# Single replacements in a minibinder against the PTS system nitrogen regulatory IIA component

The target was the bacterial PTS system nitrogen regulatory IIA component.

Target sequence: MIEQMLKPEYIINDVEIPSKTKEDAIKKISEICSEKQPLNEKELSKSFLKREKIDSTGFGNHIAIPHAKIKKLKSPMISIIRFKEEINWNSIDEKPVKVAIALVMPYSDEQNMHLKIISKFARNLVNEDFLNKLIKEKDSKKLYKYIIEKLGE

Starting binder: MKGFSKEFIRNIAVSLAADYMDDNGIELSEAEEKVKELLEDFTEEEREEFRKEVRKIRERRKQ

Co-folded model of the target and the binder:
């Protein structure tokens, strides 16, 4: 499941958001995802923001997990965005975000796949080694392999 | 499990359970089952706090 959604080229480092706001970060994330597969960038941005407006996806420990459902998506996608400078995400623990784990999903009435993926990440993010690698490992190929090894179980 | 790790897990579990309930119209007990692996190290008191937070967030979402 995860190995079909994440690729090394979906791990993007040193992303600059001059305003340091989550809204601009989400707009940039939507742009990045639309460069990686055909999708409607404006629809994706609106979907991310719709979920974010309900309550913050900044769950703490410098991690946000923005997630969106869009139409006409060929395959579900996970993108890992490492920001050059921290982003104000109104996180539950009031800390800024260093890494966004963005989930782009097709519409599905019965799947709730994004919730299952968030749960898998959550179980691993309490492990200090996993959290540290997610934040600090600059080699995207190494990080990709590590994530697949841990979440592909 | 460390205390700050439990808080992080609770925050995610609360958000996921609320999303499950909103998306599928299921009851809290069923949503709790969906996230049970996140709660495996929680005491019954901590699980009751989880339930309270889910109700609180869902009430907030209705406004």
């Amino acid at each position: 499941m995860i190995e079909q959604m994440l690729k090394p080229e979906y791990i993007i480092n040193d992303v600059e958001i001059p305003s340091k706001t989550k809204e601009d970060a989400i707009k940039k994330i939507s742009e990045i995802c639309s460069e990686k597969q055909p999708l409607n960038e404006k629809e994706l941005s609106k979907s991310f923001l719709k979920r974010e407006k309900i309550d913050s996806t900044g769950f703490g420990n410098h991690i946000a997990i923005p997630h969106a459902k869009i139409k006409k998506l060929k395959s579900p996608m996970i993108s890992i965005i490492r920001f050059k400078e921290e982003i104000n995400w109104n996180s539950i623990d009031e800390k800024p975000v260093k890494v966004a784990i963005a989930l782009v999903m097709p519409y599905s009435d019965e799947q709730n796949m994004h919730l299952k993926i968030i749960s898998k990440f959550a179980r691993n993010l309490v492990n200090e080694d996993f959290l540290n690698k997610l934040i600090k490992e600059k080699d995207s190929k190494k990080l990709y392999k590590y994530i697949i090894e841990k979440l592909g179980e | 499990m460390k205390g700050f790790s439990k808080e992080f897990i609770r925050n995610i579990a609360v958000s996921l359970a609320a999303d499950y309930m909103d998306d599928n119209g299921i009851e809290l007990s069923e949503a709790e089952e969906k996230v049970k692996e996140l709660l495996e190290d929680f005491t019954e008191e901590e699980r009751e706090e989880f339930r309270k937070e889910v109700r609180k967030i869902r009430e907030r979402r209705k406004q």

Structures and outcomes were all computed rather than measured, with each effect taken from a comparison of predicted interfaces.

## 1. S15Q

Ser15, in the binder's first helix, hydrogen-bonded to target Arg51 and lay against Phe59. The S15Q mutant was predicted to bind about as well as the parent sequence, here the starting binder, and was not kept. Gln15 preserved both contacts and also reached target Asp55, while binder Arg60 gained a salt bridge to Asp55. Either neutral polar side chain apparently served Arg51.

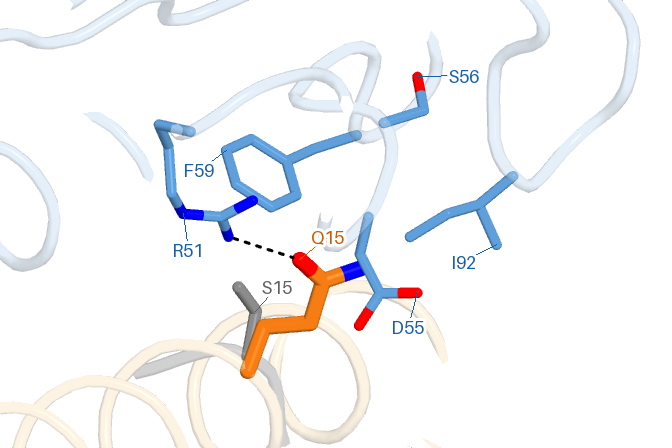
S15Q near target Arg51, Asp55 and Phe59, with the old side chain gray, the new one orange and target residues blue. These views use one predicted model apiece and draw its polar contacts as dashes; the description keeps to bonds found in a majority of the models.

## 2. D19Q

Asp19, a turn further along, formed a salt bridge with target Arg51 and touched Leu115. The D19Q mutant's predicted binding fell below that of the parent sequence, and it was discarded. Gln19 hydrogen-bonded to target Arg51 and His67 but left Leu115. Neutral hydrogen bonds probably could not make up for the lost charge pair.

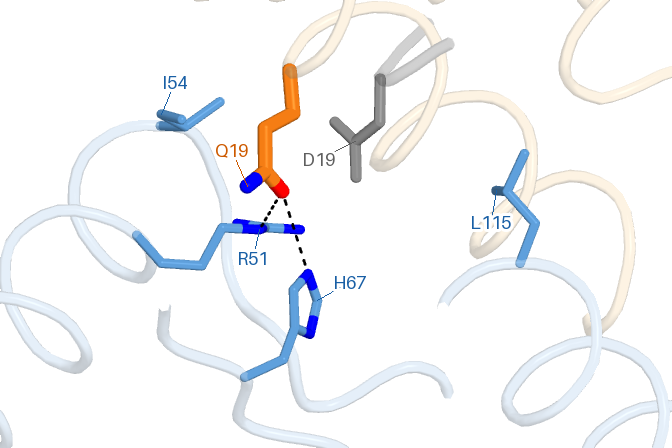
D19Q with target Arg51, His67 and Leu115.

## 3. Y20E

Tyr20, also in the first helix, rested against target Asn112 and Leu115. Given Y20E, the model expected improved binding, and this mutant became the parent sequence. Glu20 retained only Leu115, but binder Lys34 now also met Leu115, and binder Phe8 reached target Ala122. Removing the bulky ring may have let the helices settle closer, since the glutamate itself made no salt bridge with the target.

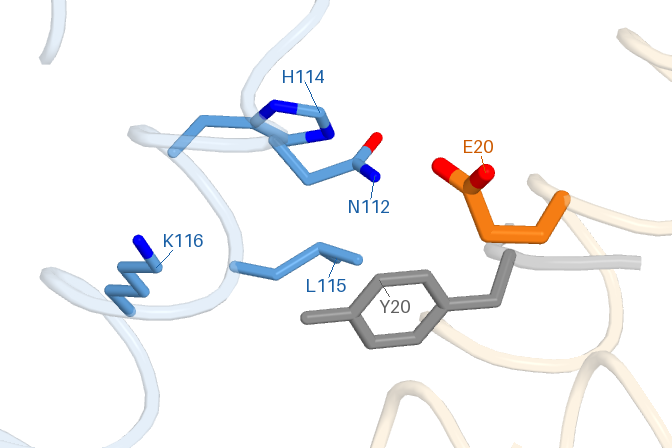
Y20E with target Asn112, His114, Leu115 and Lys116.

## 4. D19R

In the new parent sequence, binder Asp19 still paired with target Arg51. By comparison, the D19R replacement produced far looser predicted binding and was rejected. Arg19 lay against target Ile54 and Arg51, bringing two positive charges together. Turning attraction into repulsion likely explained why this cost more than glutamine had.

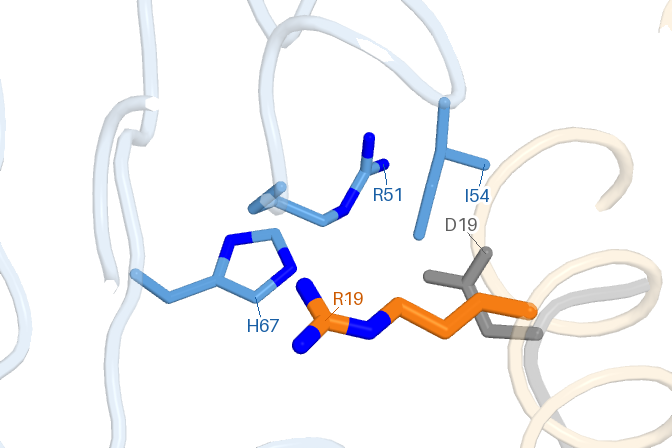
D19R with target Arg51, Ile54 and His67.

## 5. E37R

Glu37, in the binder's second helix, made a backbone hydrogen bond with target Arg123. There was reason to expect that E37R made binding neither stronger nor weaker, so the parent sequence stood. Arg37 only grazed Arg123. Tolerance of a charge reversal suggested that this position contributed little.

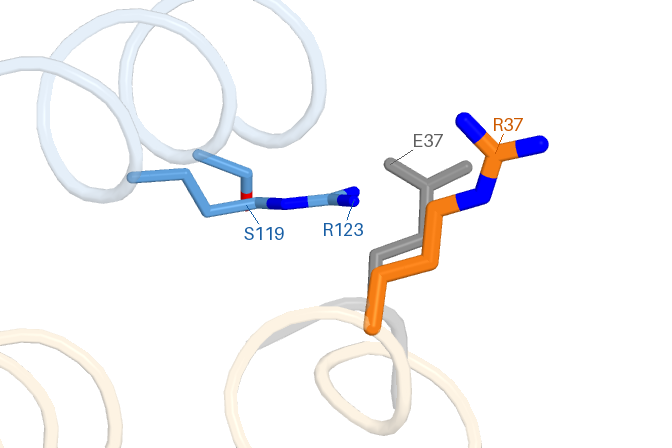
E37R with target Ser119 and Arg123.

## 6. E40D

Glu40, further along the second helix, formed a salt bridge with target Arg123. Introducing E40D into the parent sequence left its predicted hold on the target essentially unchanged, and Glu40 was retained. The shorter Asp40 had no consistent target contact, so the bridge appeared dispensable.

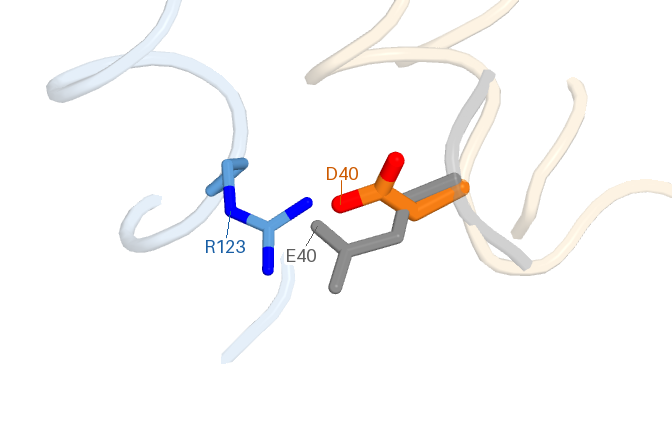
E40D with target Arg123.

## 7. E40Q

E40Q kept the length of binder Glu40 but removed the charge that paired with target Arg123. The prediction showed no real change from the parent sequence, and the replacement was not adopted. Gln40 merely brushed Arg123, while binder Asp19 added packing against target Arg51. Charge at position 40 seemed no more necessary than reach.

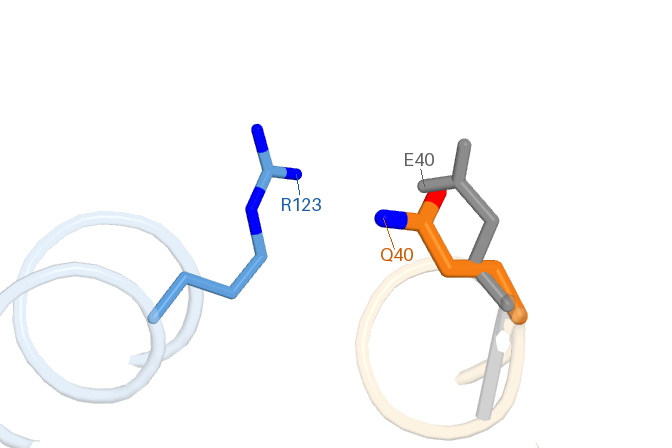
E40Q with target Arg123.

## 8. K34Q

Lys34, in the binder's second helix, leaned on target Leu115. The K34Q mutant's modelled binding paralleled that of the parent sequence, which stayed in place. Gln34 made only marginal contact with target Asn112 and Leu115. A flexible polar side chain evidently sufficed here, even without a charge.

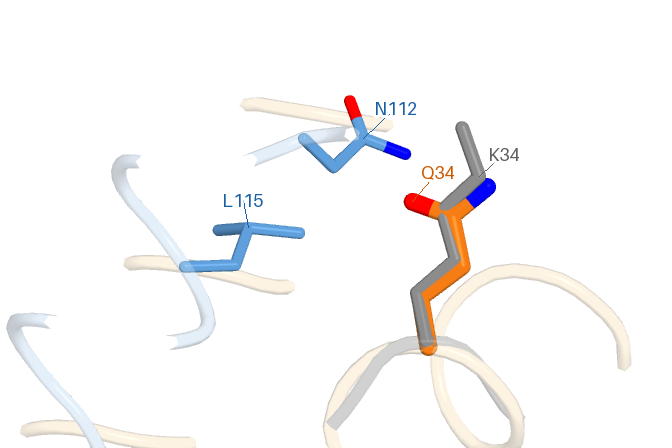
K34Q with target Asn112 and Leu115.

## 9. I9W

Ile9, early in the binder's first helix, sat on target Ala122 and Val126. With I9W, the model expected diminished binding, and the mutant was dropped. Trp9 kept both contacts and added target Arg123, but binder Phe8 lost touch with target Asn61. The large indole may have displaced neighboring parts of the helix from the surface.

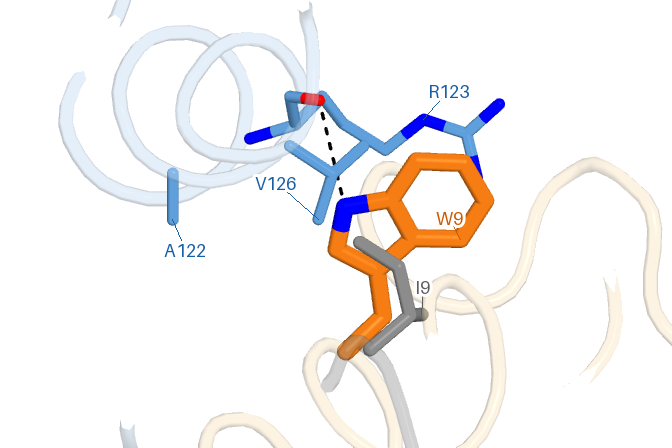
I9W with target Ala122, Arg123 and Val126.

## 10. K34F

K34F placed an aromatic ring where binder Lys34 had met target Leu115. Relative to the parent sequence, it gave much looser predicted binding and was not carried forward. Phe34 scarcely reached Leu115. Because glutamine had been tolerated with similarly faint contact, the contacts did not explain the loss; the rigid ring may have fitted poorly.

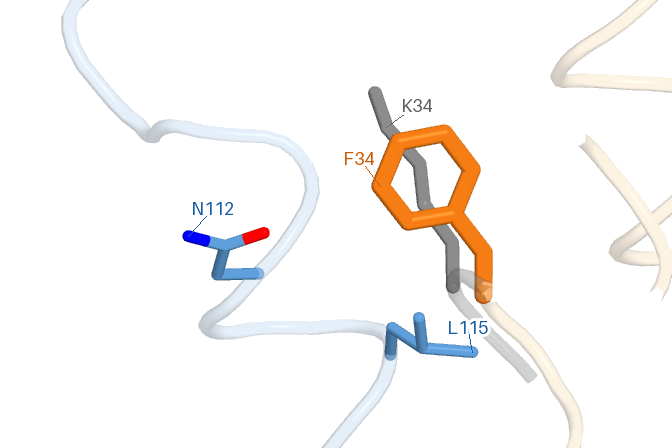
K34F with target Asn112 and Leu115.

## 11. L38K

Leu38, in the binder's second helix, packed against target Ser119. There was reason to expect far weaker binding with L38K, so leucine stayed. Lys38 still touched Ser119 and binder Arg60 gained a salt bridge to target Asp55, but binder Phe8 lost target Asn61. A positive charge was probably costly in a site suited to a nonpolar group and close to target Arg123.

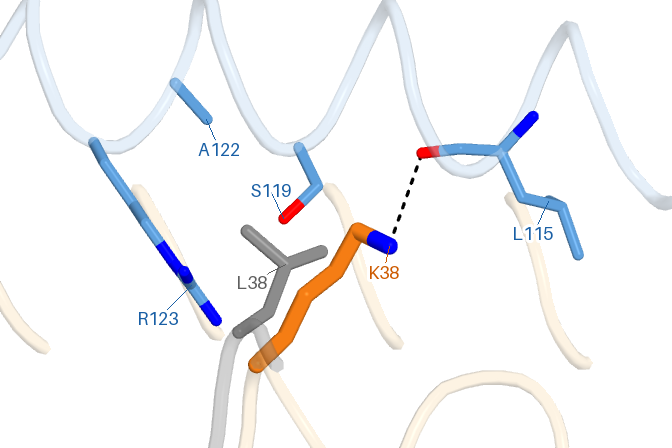
L38K with target Leu115, Ser119, Ala122 and Arg123.

## 12. L38Q

L38Q put a neutral amide in place of binder Leu38, against target Ser119. This replacement loosened the parent sequence's predicted grip, though less than lysine had, and was set aside. Gln38 kept the Ser119 contact, while binder Ile9 lost target Ala122. Both polar replacements suggested that leucine's hydrophobicity mattered, perhaps by steadying the binder's helices.

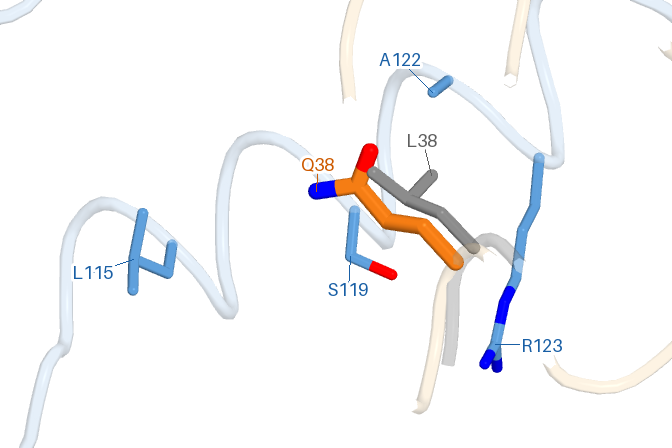
L38Q with target Leu115, Ser119, Ala122 and Arg123.

## 13. N11R

Asn11, in the binder's first helix, contacted target Ile92. For N11R, the computed result was no appreciable change from the parent sequence, which was retained. Arg11 stayed on Ile92 and hydrogen-bonded to the backbone of target Phe59, and binder Glu20 gained a hydrogen bond to target His114. The cost of ordering a long, flexible side chain may have offset these additions.

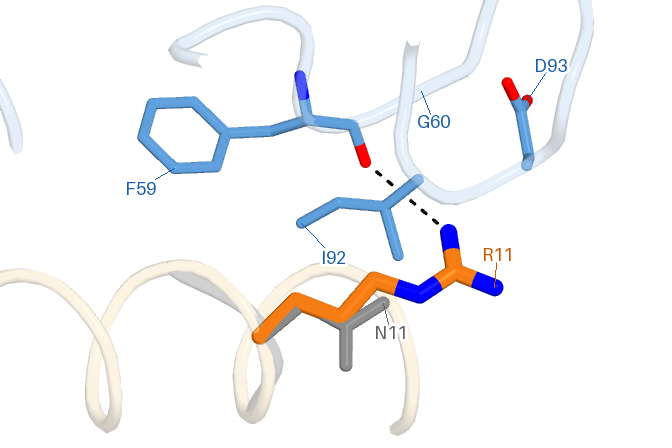
N11R with target Phe59, Gly60, Ile92 and Asp93.

## 14. F8N

Phe8, near the start of the binder's first helix, packed broadly against target Phe59, Gly60, Asn61, Ala122, Leu125 and Val126. In predicted binding, the F8N mutant far outperformed the parent sequence and took its place. Asn8 hydrogen-bonded to target Asn61 and the backbone of Phe59. Binder Met1 gained packing on target His62 and Ile135 and a backbone hydrogen bond with Asn132, while binder Ser5 and Ile12 lost target Val126 and Ala122, respectively. The small amide probably satisfied polar groups on the target loop and left room for the binder's N-terminus to dock.

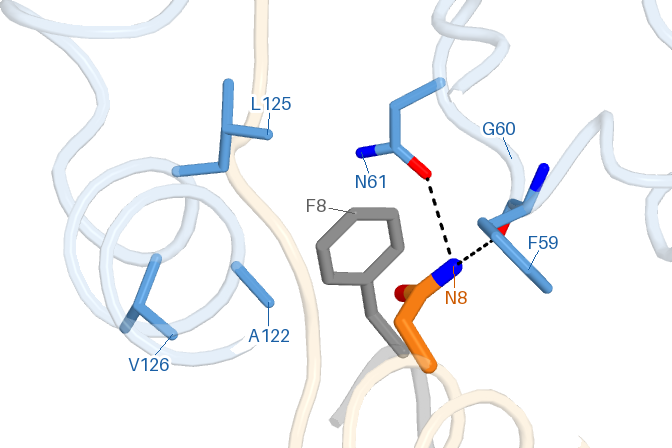
F8N with target Phe59, Gly60, Asn61, Ala122, Leu125 and Val126.

## 15. E40S

In the parent sequence, now carrying Y20E and F8N, binder Glu40 only skimmed target Arg123. Given E40S, the model expected essentially unaltered binding, and the replacement was not kept. Ser40 was equally peripheral, consistent with the earlier tolerance of aspartate and glutamine.

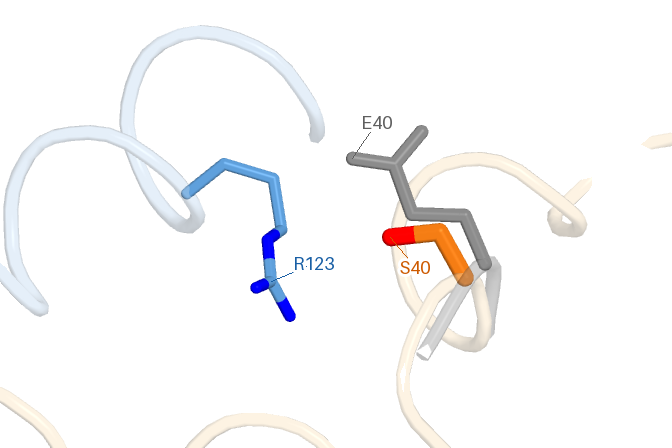
E40S with target Arg123.

## 16. D19S

Binder Asp19 had maintained its salt bridge with target Arg51. Compared with the parent sequence, D19S yielded looser predicted binding and was rejected. Ser19 simply rested against target Arg51 and Ile54. Binder Leu38 lost target Arg123, and binder Arg61 lost both its bridge to target Asp55 and its proximity to Arg51. As with glutamine and arginine, the missing negative charge was the likely cause.

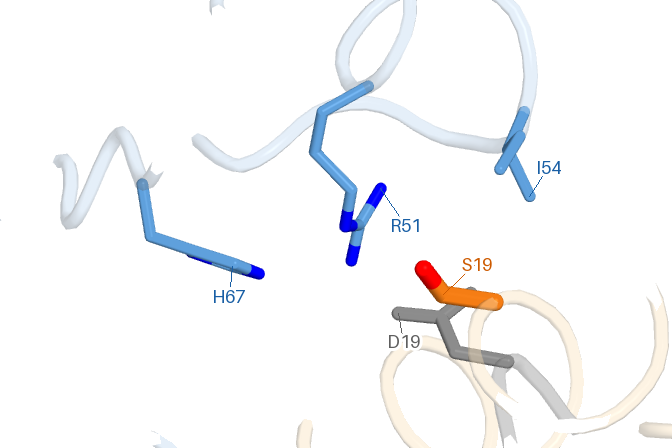
D19S with target Arg51, Ile54 and His67.

## 17. I57A

Ile57, in the binder's third helix, made only glancing contact with target Asp55. There was reason to expect that I57A neither strengthened nor weakened binding, and the parent sequence was left as it was. Ala57 had no persistent target contact, and binder Leu38 and Asp41 lost their packing and salt bridge, respectively, with target Arg123. None of these contacts appeared essential.

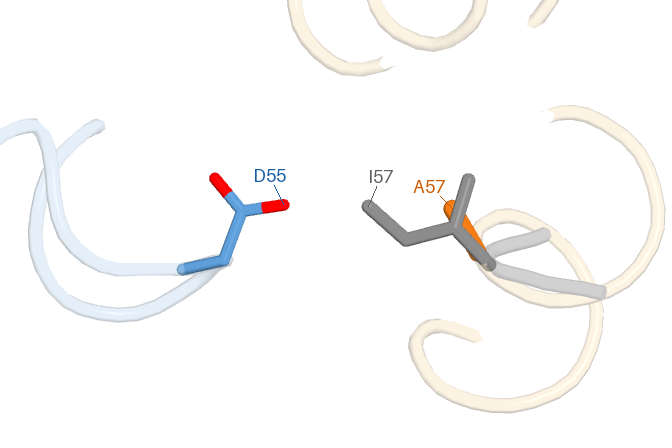
I57A with target Asp55.

## Final design

The best design carried Y20E and F8N. It was predicted to bind far better than the starting binder, and its interface was modelled with confidence.

Final binder: MKGFSKENIRNIAVSLAADEMDDNGIELSEAEEKVKELLEDFTEEEREEFRKEVRKIRERRKQ

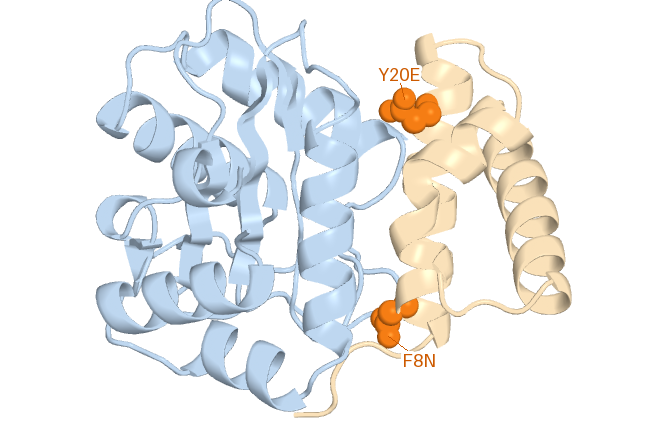
The final complex, with the target pale blue, the binder pale orange and side chains that differ from the start as orange spheres.

## What the predictions favored

The predictions favored an acidic residue at binder position 19, opposite target Arg51. Neutral replacements weakened modelled binding, and a positive one did so severely. At position 8, they preferred a small amide bonding to the target's Phe59–Asn61 loop over an aromatic ring. In the final model, binder Phe4, which was never varied, covered much of the patch Phe8 had occupied, including target Ala122, Leu125 and Val126.

Medium-sized aliphatic side chains suited the target's Leu115–Val126 helix: binder Ile9 on Ala122 and Val126, and Leu38 on Ser119. Binder Ile12 and Leu16, both untested, added packing on target Phe59 and on Leu115 and Ile118, respectively. Beside target Leu115, the predictions favored flexible polar residues, with glutamate at binder position 20 and lysine or glutamine at 34.

Binder positions 11, 15, 37, 40 and 57 tolerated the replacements tried, and the Glu40 and Asp41 salt bridges to target Arg123 appeared optional. The features to avoid, on these predictions, were loss of the acid at 19, polar or positive side chains at 38, and the bulky aromatics tested at 8, 9, 20 and 34.